# Binder mutations against an OB domain-containing protein

The target was an OB domain-containing protein: MASRHYRRVADRMSGAEFDAKVKARIEEWGGLLDTDAAGLLVLEAMGVDVAEWSPIAKLEENAEVSIRGEVVAVTPVREFTRQDGTKGRVVNVTVRDSTGACRVVLWDDDVELAAGGRLKVGGVLRCLDCFVRRTNFGLEVGRGKFGAVLPE

The starting minibinder was: SKLLEEQIDKFTKKFLKILKEKKDELLLDDDYVSNYKKHKEAFKYFLNENKKEYDEELSKAKNDEEMIKVLKKYFAKYLRKVVILIIVDKAKKQ

The predicted pose of the binder on its target:
């Protein structure tokens, strides 16, 4: 894990220098971070994108992935009522990269991305730490509790 | 158990202390860095999402020290996800 992170900056520092920065980050965070998380902080400080984008064609059911692609369709917002009587909202977004396309499902508060106009056909959408499901309509990607859906 | 619950409290308090010290650097708000209960519940949710693996590793622990090490390992896994979100959110604000 840490060696993978180092490869992204090996042209700018030695392995020993990278390891020292990792150790400094672990100390700053009270020993709570592992070397992988601390390595990400070192990359971030150097302006390196910490996300690792999966090709859409390689998505597999039940995987946790991050994807980035062009928005090619956005459905109207739909409202529904859950079994417990609470209201929900959903919008479906088709996202395409150079390898394929998939459907991204935005629930509840995330629907505001579409309703607020930030999510547009032709724009780019980043989906971090999302979960992949297979449906009758193909692969579907939804944000997990610790994920994010971010227009560029 | 009571031991693990006490350790979850200890790790969460330590994490929040660090977040408070870094609040301005990370562009975090006061509600986020002071909401002990929400952070503790988020970690417990993370443990439940990883329950099979976590329970298996705990079952191999021979004493309290080994159980605490398993919990700390999973707290670090949880923090990796939280740190990524903090970084991404900070970048949006700049």
């Amino acid at each position: 894990m840490a060696s993978r992170h180092y490869r992204r900056v090996a042209d700018r520092m030695s392995g020993a220098e990278f390891d020292a920065k990792v150790k400094a980050r672990i100390e700053e965070w009270g020993g709570l971070l592992d070397t992988d998380a601390a390595g990400l902080l070192v990359l971030e400080a150097m302006g390196v994108d910490v996300a690792e984008w999966s090709p859409i064609a390689k998505l597999e059911e039940n995987a946790e992935v991050s994807i980035r692609g062009e928005v090619v369709a956005v459905t109207p917002v739909r409202e529904f009522t859950r079994q417990d009587g609470t209201k929900g909202r959903v919008v479906n977004v088709t996202v395409r990269d150079s390898t394929g396309a998939c459907r991204v499902v935005l629930w509840d508060d995330d629907v505001e991305l579409a309703a607020g106009g930030r999510l547009k056909v032709g724009g780019v959408l980043r989906c971090l730490d999302c979960f992949v499901r297979r449906t009758n309509f193909g692969l579907e990607v939804g944000r997990g509790k610790f994920g994010a859906v971010l227009p560029e | 158990s009571k031991l693990l619950e006490e350790q979850i409290d200890k790790f969460t308090k330590k994490f929040l202390k660090i977040l408070k010290e870094k609040k301005d650097e990370l562009l975090l708000d006061d509600d986020y860095v002071s909401n002990y209960k929400k952070h503790k519940e988020a970690f417990k949710y993370f443990l439940n999402e990883n329950k099979k693996e976590y329970d298996e590793e705990l079952s191999k622990a021979k004493n309290d020290e080994e159980m605490i090490k398993v919990l700390k390992k999973y707290f670090a896994k949880y923090l990796r996800k939280v740190v990524i979100l903090i970084i991404v959110d900070k970048a949006k604000k700049q």

All structures and outcomes here were computed, and none was tested experimentally.

## Helices 3 and 4

The first variant put aspartate in place of the binder's Ala42, which touched target Phe146, and leucine in place of Ile87, which met target Leu41 and Glu44. With these mutations, predicted affinity climbed. Asp42 added a salt bridge to target Lys145, and Leu87 reached target Val50. Charge pairing, extra nonpolar contact or both may have helped. This variant became the incumbent, the design on which further mutations were made.

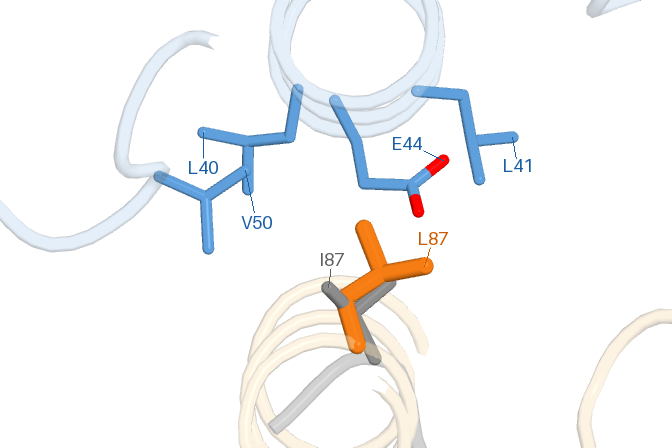
Leucine (orange) in place of Ile87 (gray), with target Leu40, Leu41, Glu44 and Val50 (blue). Dashes in these pictures mark polar contacts in a single prediction; the text follows the consensus of the predictions, so the two can differ.

Next came aspartate in place of Phe46 and phenylalanine in place of Leu85, both neighbors of target Phe146. Modelled binding got worse. Asp46 still met that ring, while Phe85 only grazed it and binder Tyr45 lost it. A carboxylate probably made a poor partner for the ring, though either mutation could have been responsible.

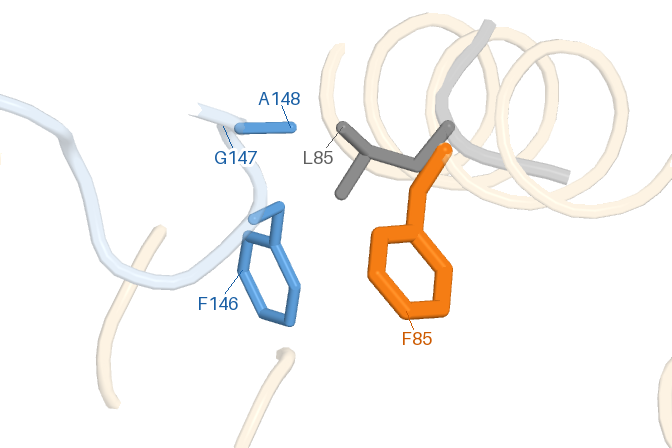
Phenylalanine in place of Leu85, with target Phe146, Gly147 and Ala148.

Prolines went in place of Asp42 and Arg80, which formed salt bridges with target Lys145 and Asp36, respectively. This variant was predicted to bind far worse. Both bridges vanished, and Pro80 touched only target Ala37. Proline lacks the backbone hydrogen that helices use for hydrogen bonding, so distortion may have added to the cost.

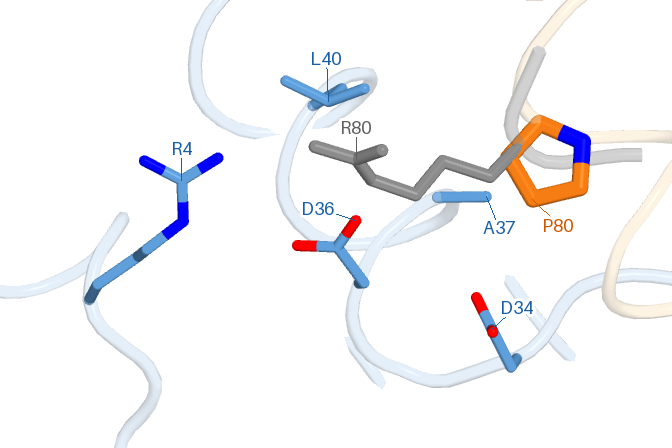
Proline in place of Arg80, with target Asp36 and Ala37.

Tyrosine in place of Lys44, which had no lasting target contact, came with histidine in place of Tyr45, which lay against target Lys145 and Phe146. Relative to the incumbent, the pair made a poorer predicted binder. His45 kept both partners and Tyr44 found none, so the contacts offered little explanation.

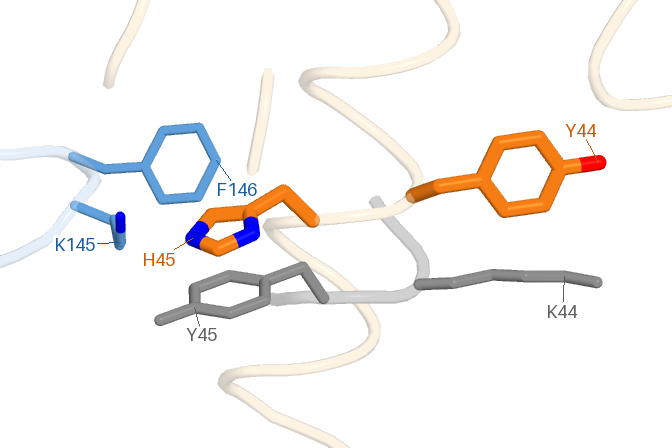
Histidine in place of Tyr45 and tyrosine in place of Lys44, with target Lys145 and Phe146.

## Helix 1 and the target's loops and strands

Glutamate went in place of Lys14, which hydrogen-bonded to the backbone of target Gly30, and methionine in place of Leu85, beside target Phe146. Predicted affinity slipped. Glu14 merely brushed target Leu32, and Met85 held no steady contact. Glutamate cannot donate lysine's hydrogen bond, but the lost packing may have mattered too.

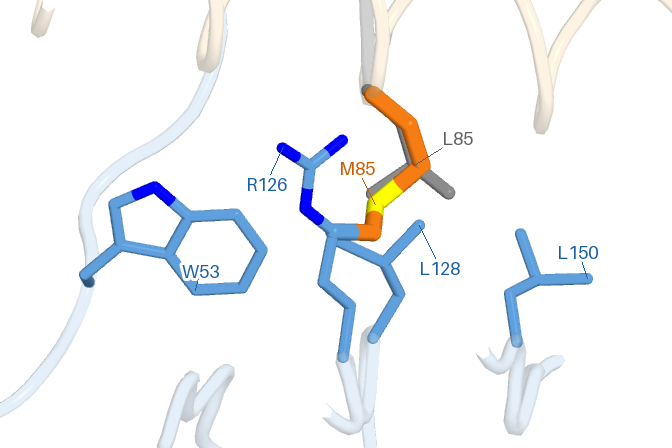
Methionine in place of Leu85, with target Arg126, Leu128 and Leu150 and the old binder overlaid on the new pose.

Phenylalanine in place of Tyr78, which touched target Phe146, accompanied glutamate in place of Lys92, which sat near the target's positive Arg118. Modelled binding got better, and both mutations joined the incumbent. Phe78 kept its contact, while Glu92 paired with target Arg126 and rested on Leu150. Trading repulsion for attraction was a plausible reason, although neither mutation was tested alone.

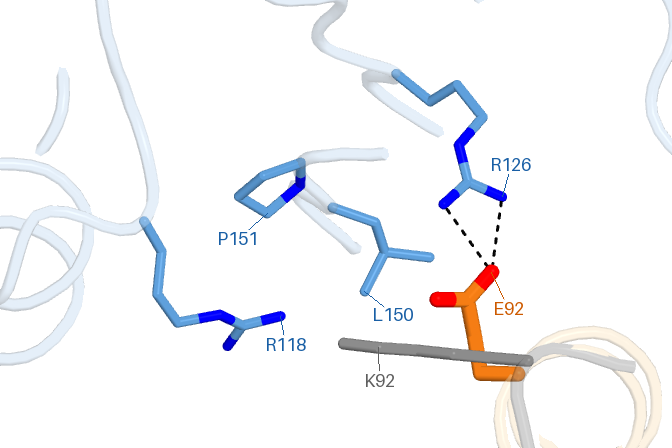
Glutamate in place of Lys92, with target Arg118, Arg126 and Leu150.

The next variant had proline in place of Val82, which made no steady target contact, and phenylalanine in place of Ile84, which touched target Leu40. It was predicted to bind worse. Phe84 reached target Val50, Leu128 and Asp129 as well, but binder Asp42 lost its partners. The proline may have disturbed helix 4 and its packing with helix 3.

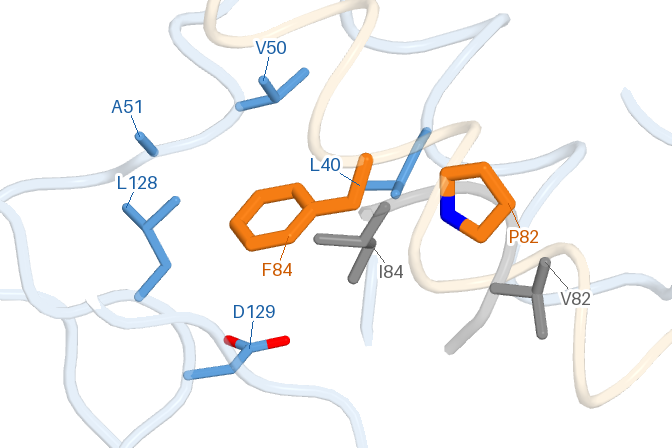
Phenylalanine in place of Ile84 and proline in place of Val82, with target Leu40, Val50 and Leu128.

Alanine went in place of Asp42, the partner of target Lys145 and Phe146, and glycine in place of Ala76, which touched target Asp34. The result was a far poorer predicted binder than the incumbent. The pose shifted: Ala42 had no stable contact, Gly76 only skimmed the target, and binder Tyr45 and Phe78 left target Phe146. Glycine's flexibility may have compounded the missing salt bridge.

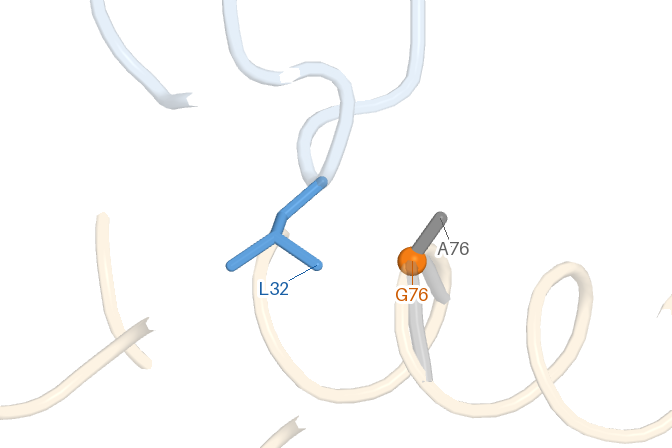
Glycine in place of Ala76, with target Leu32 and the old binder overlaid on the new pose.

## The middle of helix 4 and its surroundings

Phenylalanine in place of Ile84, beside target Leu40, was then tried alone. Predicted affinity climbed, and this became the incumbent. The ring spanned target Leu40, Val50, Ala51, Leu128 and Asp129, apparently filling a mostly nonpolar pocket, and binder Arg80 gained a salt bridge to that aspartate. This pointed to Pro82 as the liability in the earlier pairing.

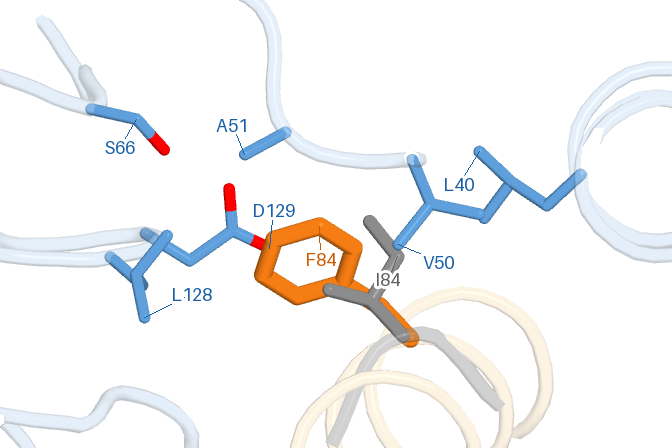
Phenylalanine in place of Ile84, with target Leu40, Val50, Ala51, Leu128 and Asp129.

Methionine went in place of Arg80, which now bridged target Asp36 and Asp129. Modelled binding stayed about where it was, so arginine remained. Met80 lay against target Asp36, Ala37 and Leu40, while binder Lys81 took over the bridge to target Asp129, perhaps offsetting the lost charge.

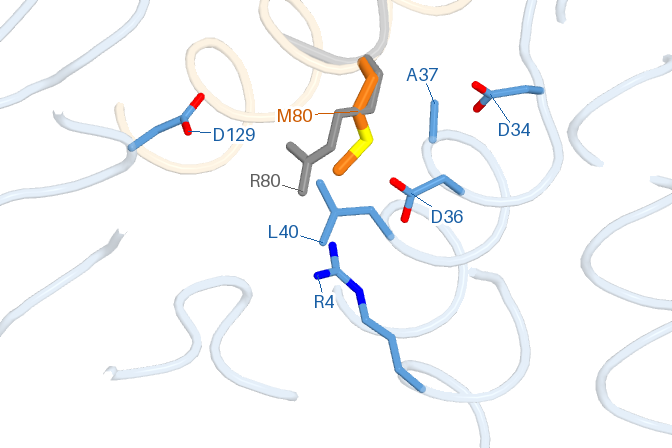
Methionine in place of Arg80, with target Asp36, Ala37, Leu40 and Asp129.

Another variant put arginine in place of Lys14, which contacted target Gly30 and Leu32. It was predicted to bind about the same and was not kept. Arg14 preserved the backbone hydrogen bond, suggesting that either long, positive donor could serve.

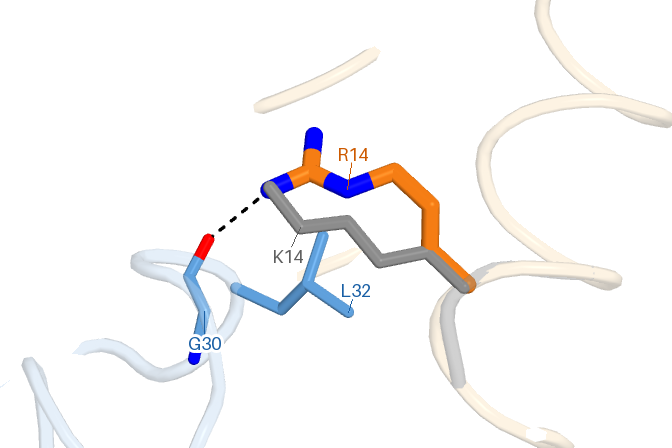
Arginine in place of Lys14, with target Gly30 and Leu32.

Tryptophan in place of Phe78, against target Phe146, came with methionine in place of Phe84, in the pocket between target Leu40 and Leu128. Relative to the incumbent, they made a poorer predicted binder. Trp78 kept its partner, but Met84 reached only target Leu40 and Val50. An underfilled pocket was a likely cause, though tryptophan's bulk could have contributed.

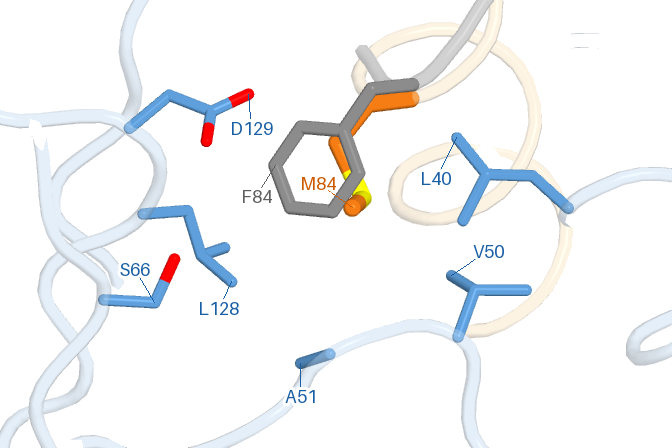
Methionine in place of Phe84, with target Leu40, Val50 and Leu128.

Glutamate went in place of Tyr45, which touched target Lys145 and Phe146, and aspartate in place of Leu87, which covered target Leu40, Leu41, Glu44 and Val50. Computed affinity slipped. Glu45 and Asp87 formed salt bridges with target Lys145 and Arg25, respectively, but the old packing disappeared, as did binder Arg80's bridges. The new ion pairs apparently could not repay those losses.

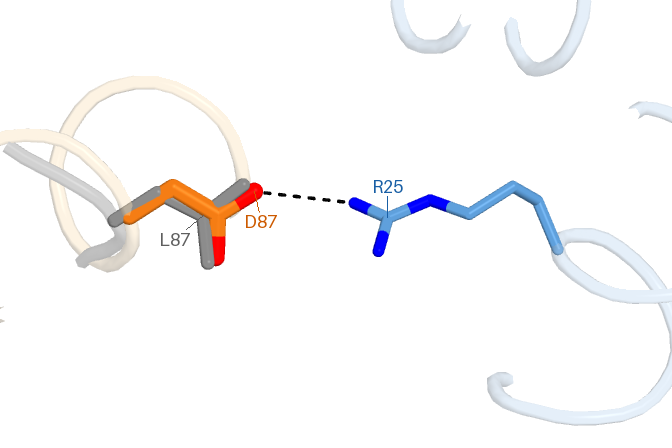
Aspartate in place of Leu87, with target Arg25 and the old binder overlaid on the new pose.

Next was glutamine in place of Arg80, the partner of target Asp36, Ala37 and Asp129. Predicted binding held roughly steady, and the incumbent stayed. Gln80 touched the same residues as methionine had, and binder Lys81 again picked up target Asp129, possibly compensating.

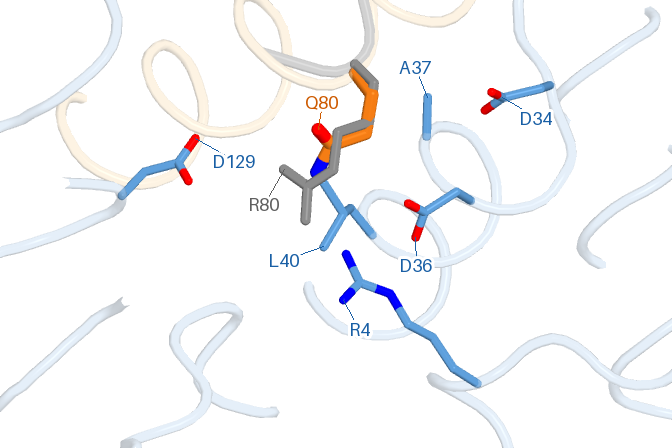
Glutamine in place of Arg80, with target Asp36, Ala37, Leu40 and Asp129.

Tyrosine in place of Phe15, which leaned on target Trp29, was paired with asparagine in place of Arg80, between target Asp36 and Asp129. This variant was expected to bind about as well and was not adopted. Tyr15 kept its contact, Asn80 hydrogen-bonded to target Asp34, and binder Lys81 bridged to target Asp129. Position 80 seemed not to need a charge.

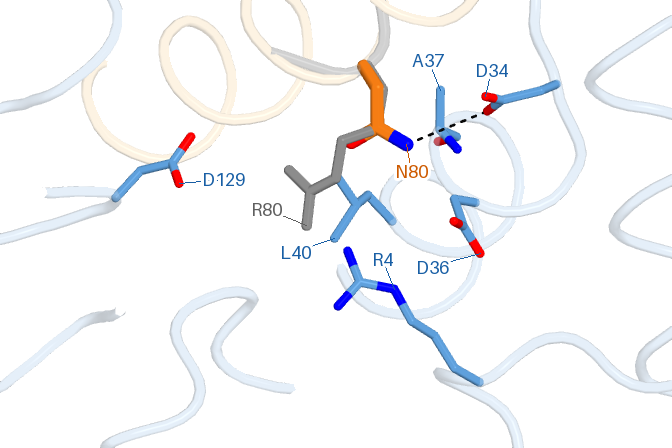
Asparagine in place of Arg80, with target Asp34, Asp36 and Ala37.

Tyrosine went in place of Phe84, which sat among target Leu40, Val50, Ala51, Leu128 and Asp129. That single added hydroxyl made a far poorer predicted binder than the incumbent. Tyr84 kept all those neighbors and even hydrogen-bonded to target Ser66, so the contacts alone did not explain the drop. The hydroxyl may have crowded the pocket, or cost more to strip of water than its bond returned.

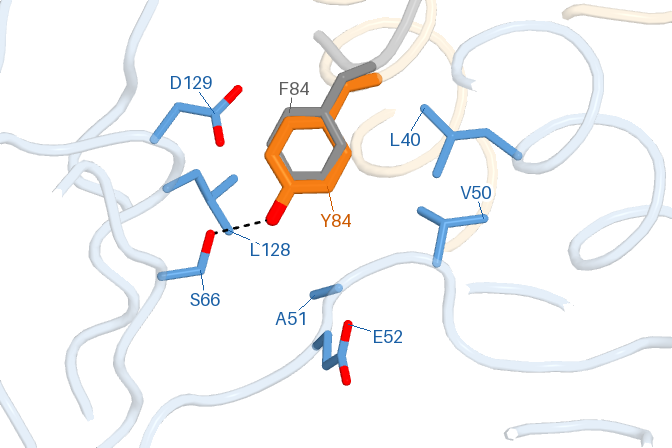
Tyrosine in place of Phe84, with target Leu40, Val50, Ser66 and Leu128.

## The whole interface

The best design, predicted to bind far better than the start, carried Asp42, Phe78, Phe84, Leu87 and Glu92: SKLLEEQIDKFTKKFLKILKEKKDELLLDDDYVSNYKKHKEDFKYFLNENKKEYDEELSKAKNDEEMIKVLKKYFAKFLRKVVFLILVDKAEKQ

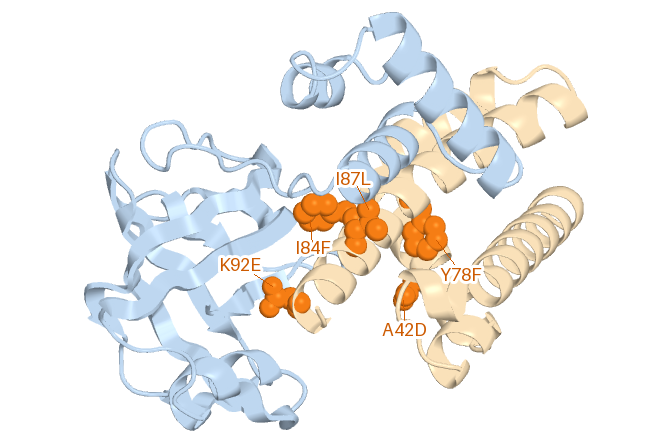
The final complex, with the target pale blue, the binder pale orange and side chains that differ from the start as orange spheres.

The predictions favored a nonpolar center on binder helix 4. Phe84, between target Leu40 and Leu128, was the only gain traced to a single mutation, and Leu79, Val83 and Leu87 extended that surface. Around target Phe146 they favored binder Tyr45, Phe46, Phe78 and Leu85, although the evidence there came from paired mutations. On helix 1, nonpolar side chains covered target Trp29, and lysine or arginine at position 14 suited the backbone of target Gly30.

At the edges, the preferred designs had acids at binder positions 42 and 92, facing target Lys145 and Arg126, while position 80 accepted arginine, methionine, glutamine or asparagine. The predictions disfavored variants with proline or glycine in the contacting helices, acids at binder positions 14, 45, 46 or 87, or a hydroxyl on the ring at position 84.